Substitutions in a nanobody designed against LAMTOR5

The target is Ragulator complex protein LAMTOR5 from Otophysi.

Target sequence: DNRLHIVASASIMEGALEQHLDDTMKNPAIVGVLCTDAQGHNLGCRGSLSDEHGGVVSVLAKQAASLTKDPTDSPTVCLESDSGNILVRTHGTITLAVHKMAS

Starting nanobody, numbered sequentially along the chain: AVQLQASGGGFVQPGGSLRLSCAASGFTFSSYPMGWFRQAPGKEREFVSAISSDGGSTYYADSVKGRFTISRDNSKNTVYLQMNSLRAEDTATYYCARYYTPFDFFFNYEDWYDVWGQGTQVTVSS

Backbone model:
Amino acid sequence: DNRLHIVASASIMEGALEQHLDDTMKNPAIVGVLCTDAQGHNLGCRGSLSDEHGGVVSVLAKQAASLTKDPTDSPTVCLESDSGNILVRTHGTITLAVHKMAS
Amino acid sequence: AVQLQASGGGFVQPGGSLRLSCAASGFTFSSYPMGWFRQAPGKEREFVSAISSDGGSTYYADSVKGRFTISRDNSKNTVYLQMNSLRAEDTATYYCARYYTPFDFFFNYEDWYDVWGQGTQVTVSS
Repeated sequence: DNRLHIVASASIMEGALEQHLDDTMKNPAIVGVLCTDAQGHNLGCRGSLSDEHGGVVSVLAKQAASLTKDPTDSPTVCLESDSGNILVRTHGTITLAVHKMAS
Repeated sequence: AVQLQASGGGFVQPGGSLRLSCAASGFTFSSYPMGWFRQAPGKEREFVSAISSDGGSTYYADSVKGRFTISRDNSKNTVYLQMNSLRAEDTATYYCARYYTPFDFFFNYEDWYDVWGQGTQVTVSS
């Protein structure tokens, strides 16, 4: 949705994004959250995920999208490791990554 | 322990109404958006409705818009689904679930829900 991309560049989206990141971290199983644009630029982050992860996260989501027949149908990528799970998914031009400890 | 307990299902005639409840325990309920999904026999589980953590935003699958209403009472740690004008195709097991991010992009994707109730059966038949 182009409106979300435009809003992500505006101060209203920035304020709502910061609140959403804070609210995400209220879940004690979540240890990190990161939101990027289509180029992997950090739009906001908390905890274990930071600016250094933006490029990798956006590339993973983009490459995963190429596995579907519909390039606009972005799958959820789940990276499972001893350090928990990182879930990554793109919505429009925004990519969200959440680092969640195993339950 | 984090738990969700759905209730209120039952047998109802077409055109009837039911109100489902989902009681939450073991977590700060007011911090999480909540959703309802349903699964009919032989079908994949599908999104029904979702509500933001403060109740200010609600979302509905096209198939239930205008007939179903989601609400929540954060003082009672409970989310509700008021189902009116029920039809045979609404027959399913209904599940409530906790959405683990406030971003409203993915309400319709079950992968983004981390706690699930056991479900409650709704049967609509004449």

All structures and binding changes here are computed, with designs compared by a prediction model's score for the interface and none measured in the lab.

The first design makes R98Q and W112Y in the nanobody's CDR3 and is inferior by the score to the starting sequence, which remains the reference. W112 hydrogen-bonds to target T76 and lies against target L87, R89, L96 and V98, whereas R98 only grazes target N27. The variant cannot be placed reliably. Tyrosine may cover that largely hydrophobic patch less well, but the two substitutions are not separated.

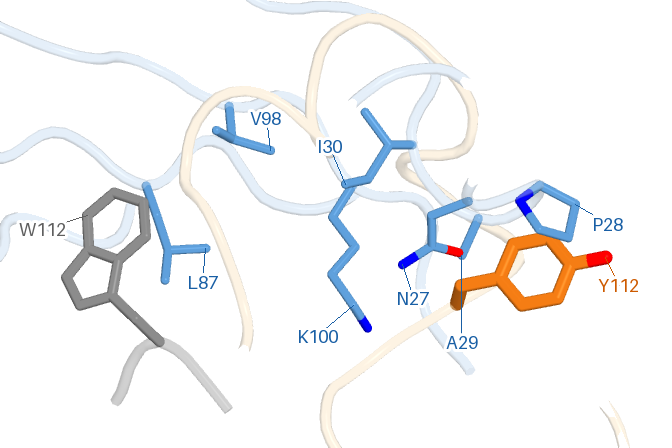
W112Y overlaid on the reference pose near target L87, V98 and K100, with the old side chain gray, the new one orange and target residues blue. Here and below, any dashes link polar atoms that lie close in one sampled model; the description keeps to bonds found in a majority of the models.

T101H, in CDR3, is inferior by the score. The reference threonine hydrogen-bonds to T24 on a target helix, and the histidine design has no dependable pose. An imidazole ring may be too bulky for this spot.

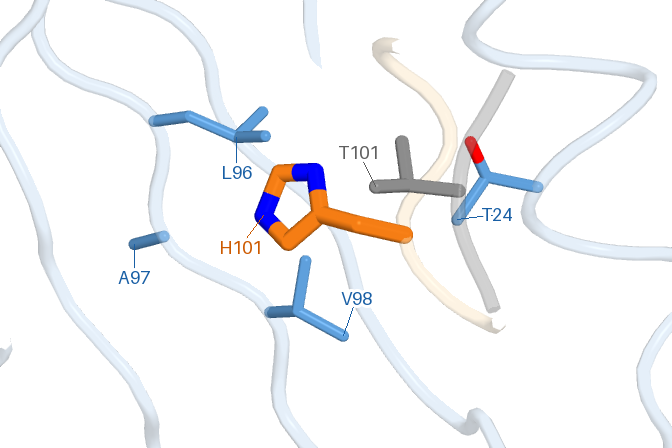
T101H overlaid on the reference pose, with target T24, L96 and V98.

With D111G in CDR3, the score is inferior to the reference. D111 only brushes target T76 and L87, and the variant's placement is uncertain, so contacts do not explain the result. Glycine might loosen the loop next to binder W112.

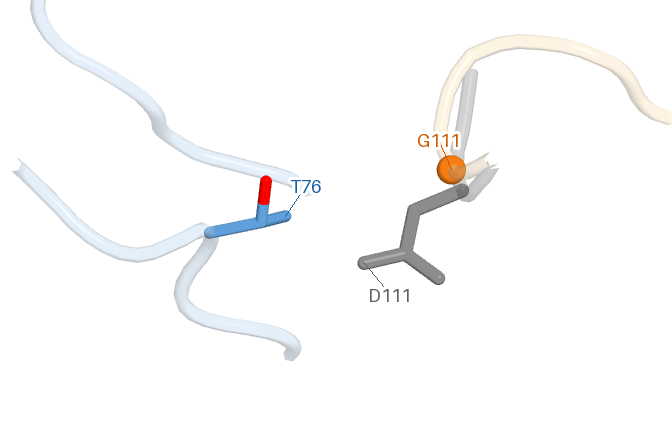
D111G overlaid on the reference pose beside target T76.

Pairing T101I with Y109F in CDR3 gives a design far inferior by the score. In the reference, T101 hydrogen-bonds to target T24, while Y109 rests on target R89 and hydrogen-bonds to it. Both substitutions remove a hydroxyl, and no trustworthy pose results. Lost polar contacts or added bulk at 101 could be responsible.

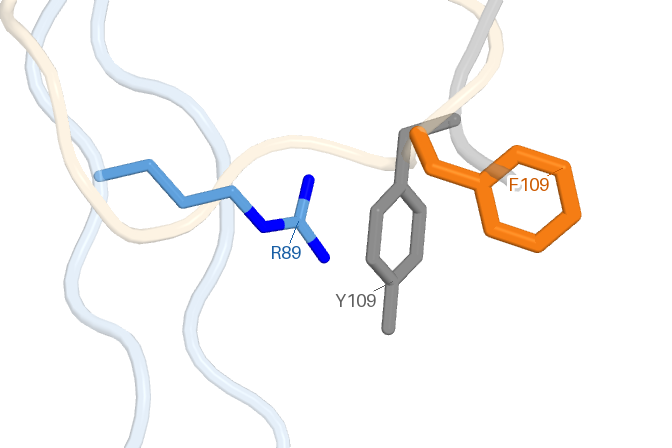
Y109F overlaid on the reference pose beside target R89.

P102G, in CDR3, is superior by the score and becomes the reference. Proline sits against target H20, D23 and T24, whereas glycine hydrogen-bonds through its backbone to target H20 and T24. Removing the ring frees a backbone NH and probably lets the loop settle against the helix. Binder T101 loses its hydrogen bond to target T24, so that bond appears dispensable.

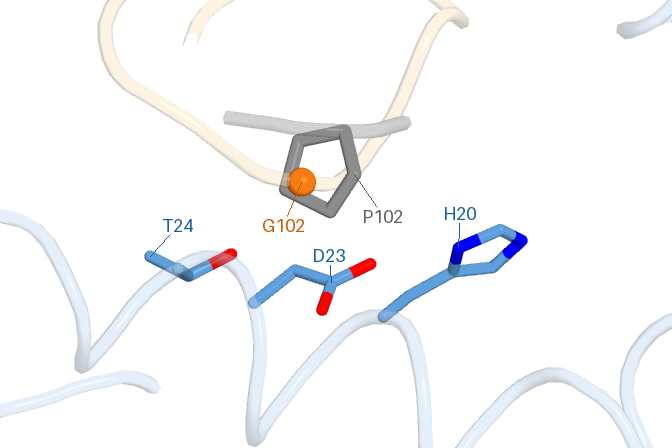
P102G with target H20, D23 and T24.

The CDR3 pair F103N and D104L is far inferior by the score. F103 nestles among target L17, H20, L21 and L96, while D104 hardly reaches target I6. The variant has no reliable pose. A small polar amide would suit the leucine-rich site poorly, although D104L may share the cost.

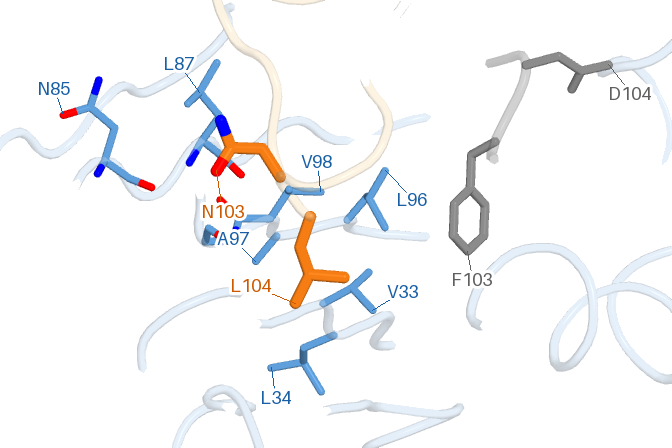
F103N and D104L overlaid on the reference pose, with target V33, L87, L96 and V98.

By the score, F106Q in CDR3 is far inferior to the reference. The phenylalanine lies across target strand residues R89, T90, H91 and L96, and with glutamine the complex is not confidently modelled. This suggests that the patch needs nonpolar cover, which a flexible amide does not supply.

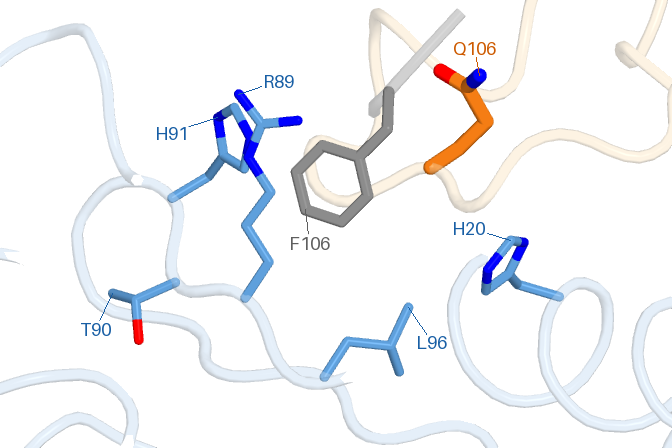
F106Q with target R89, T90, H91 and L96.

Y100R with D114E, both in CDR3, is far inferior by the score. Y100 leans on target I30 and K100, and D114 hydrogen-bonds to target N27 while also touching K100. The new contacts cannot be read with confidence. Arginine could be repelled by the target lysine, and the longer glutamate could misalign the hydrogen bond.

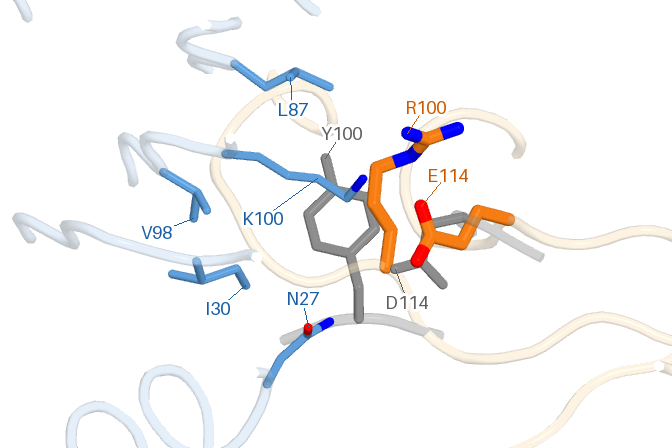
Y100R and D114E overlaid on the reference pose, with target N27, I30 and K100.

A design carrying Y100L and Y109D is superior by the score, and both substitutions join G102 in the reference. L100 keeps the contacts with target I30 and K100 and adds a backbone hydrogen bond to target N27. D109 replaces the tyrosine's interactions with target R89 by a salt bridge and also hydrogen-bonds to target T76. Either substitution, or both, could account for the gain.

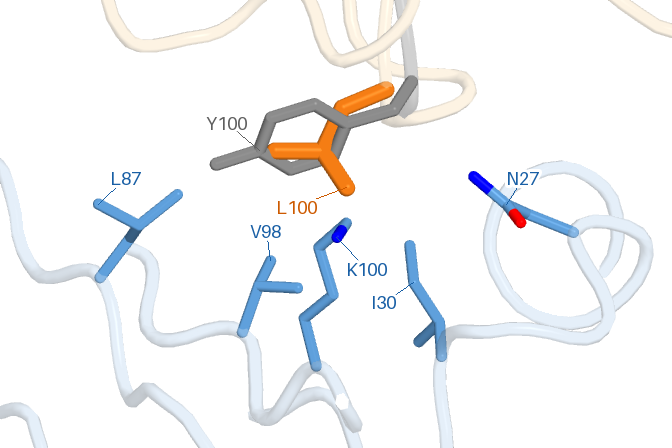
Y100L with target N27, I30 and K100.

D109N is inferior by the score. Asparagine is nearly the size of aspartate but uncharged, and the salt bridge to target R89 and hydrogen bond to target T76 give way to glancing contact. The negative charge therefore seems to be what holds this side chain in place.

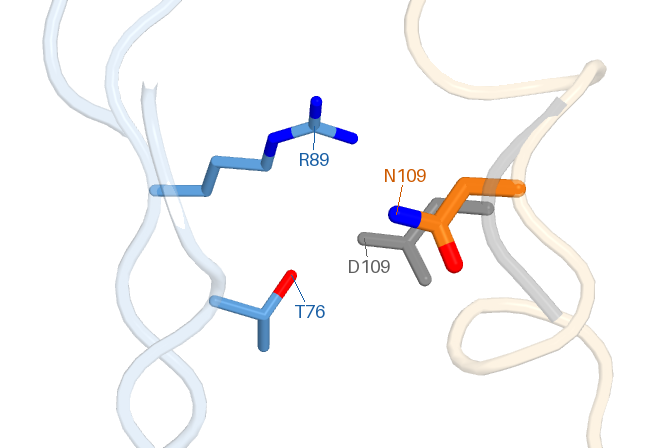
D109N with target T76 and R89.

Combining F103S and D111W yields a far inferior score. S103 retains target H20 but loses target L17, L21 and L96, while W111 only skims target C78 and L87. A new hydrogen bond from binder S31 to target K26 does not compensate. The vacated hydrophobic site is a plausible cause, though neither substitution is tested alone.

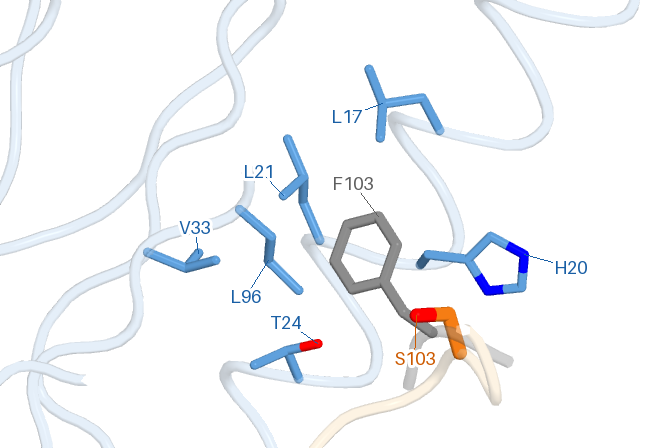
F103S with target L17, H20, L21 and L96.

Y32S, in CDR1, is about level with the reference by the score and is not carried forward. Y32 rests against target N27, whereas serine makes no persistent contact. Meanwhile binder S31 meets target K26 and binder R98 hydrogen-bonds to target N27, which may offset the loss.

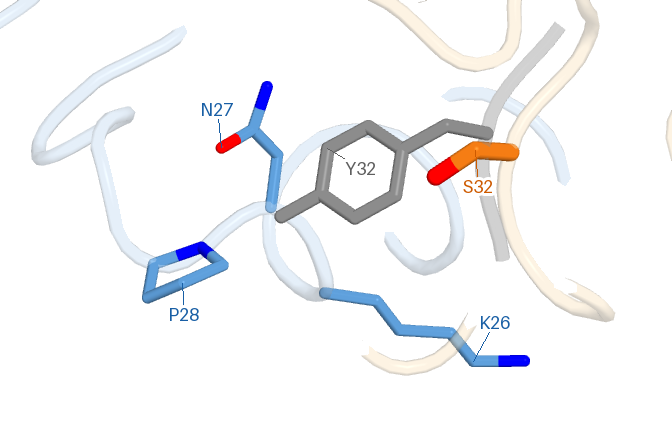
Y32S with target K26, N27 and P28.

G102Y together with F106V is far inferior by the score. Y102 lies against target H20 and D23 and keeps the backbone hydrogen bond to target T24, but loses the one to H20. V106 scarcely reaches target R89 and H91. The nanobody shifts, and its L100 gains contact with target V98. A large ring at the helix, reduced cover of the strands, or both may be at fault.

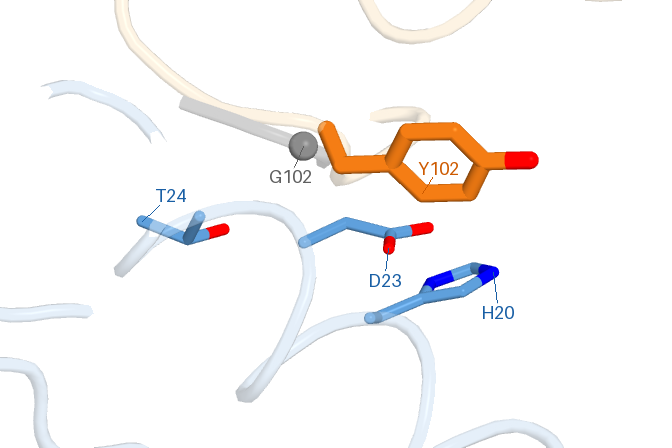
G102Y with target H20, D23 and T24.

The design with Y32S and T101Y is far inferior by the score. S32 again has no lasting contact, and Y101 extends beyond the threonine's partner, target T24, to target L96 and V98. Since Y32S alone changes little, T101Y is the likely cause. The added contacts do not explain the drop, though a ring here may strain the loop.

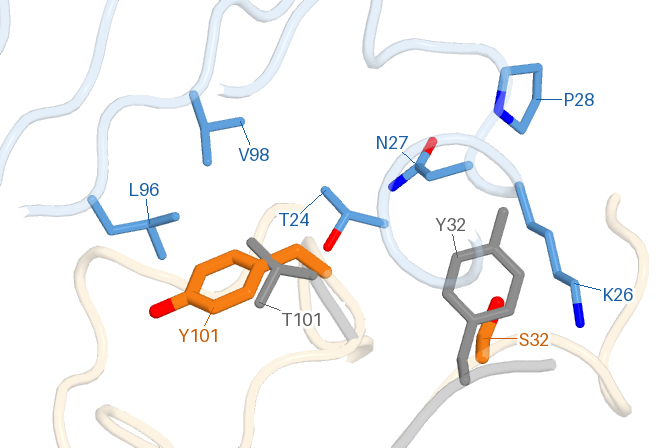
T101Y and Y32S with target T24, N27, L96 and V98.

For T101F plus F103L, the score is far inferior. The reference has T101 on target T24 and F103 among target L17, H20, L21 and L96, while the variant finds no convincing pose. Excess bulk at 101 would fit the other substitutions there, but leucine may also underfill the site of F103.

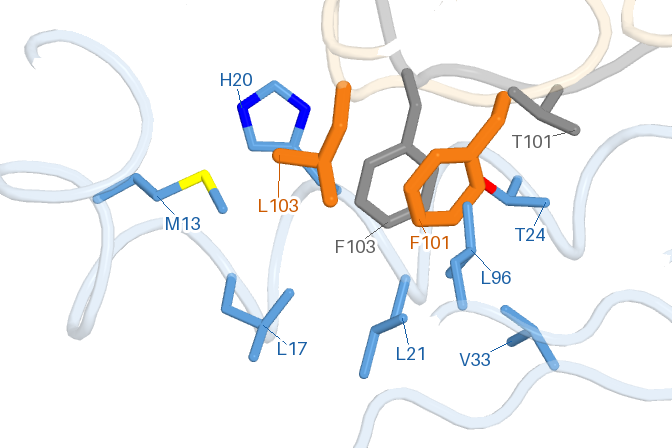
T101F and F103L with target L17, H20, L21, T24 and L96.

G102T with F106I is superior by the score and becomes the reference. T102 keeps the backbone hydrogen bonds to target H20 and T24, adds side-chain hydrogen bonds to both, including one to the H20 backbone, and touches target D23. I106 has no stable contact, but binder F107 now covers target R89, T90 and H91. Binder L100 gains target V98 and binder F103 gains target C35, while binder Y32 leaves target N27. The threonine's hydroxyl and the takeover by F107 may both contribute, but the substitutions are not isolated.

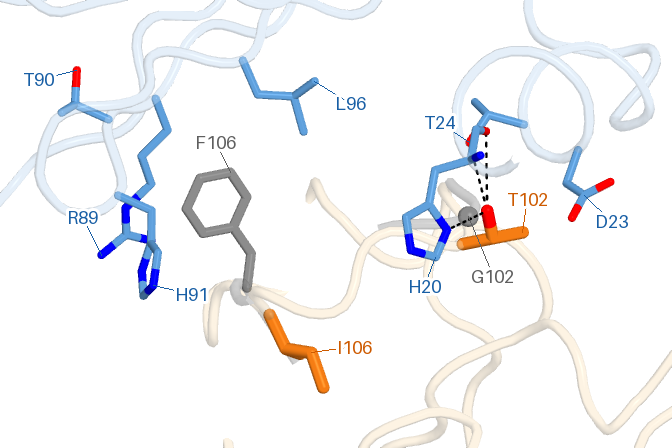
G102T and F106I with target H20, D23, T24, R89 and H91.

This design is the best overall, far superior to the start by the score and with a confidently predicted interface. Relative to the start it carries Y100L, P102T, F106I and Y109D.

Final sequence: AVQLQASGGGFVQPGGSLRLSCAASGFTFSSYPMGWFRQAPGKEREFVSAISSDGGSTYYADSVKGRFTISRDNSKNTVYLQMNSLRAEDTATYYCARYLTTFDFIFNDEDWYDVWGQGTQVTVSS

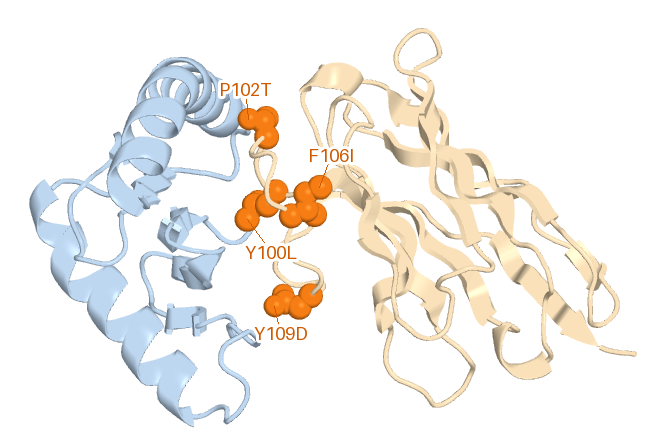
The whole final complex, with the target pale blue, the binder pale orange and the side chains that differ from the start as orange spheres.

The predictions favor a binder whose CDR3 spans the target's helix and strands with hydrophobic side chains edged by polar bonds. Along target H20 to T24, they favor threonine at binder position 101 and a small residue with a free backbone NH at 102, threonine in the best design. Aromatic rings cover the nonpolar surface: F103 by target L17, L21 and L96, F105 by target H91 and I94, a phenylalanine at 106 or 107 over target R89 to H91, and W112 by target L87 and V98. Leucine at 100 fits against target I30 and K100. Aspartate at 109 is preferred to asparagine opposite target R89, and D114 supplies a hydrogen bond to target N27. Support for binder positions 100, 103, 112 and 114 comes from contacts and paired substitutions, and for 105 and 107 from contacts alone.

The predictions disfavor larger side chains at 101, glutamine at 106, loss of the charge on D109 and glycine at 111. With less certainty, because each comes paired with another substitution, they also disfavor smaller residues at 103 or 112, arginine at 100 and tyrosine at 102.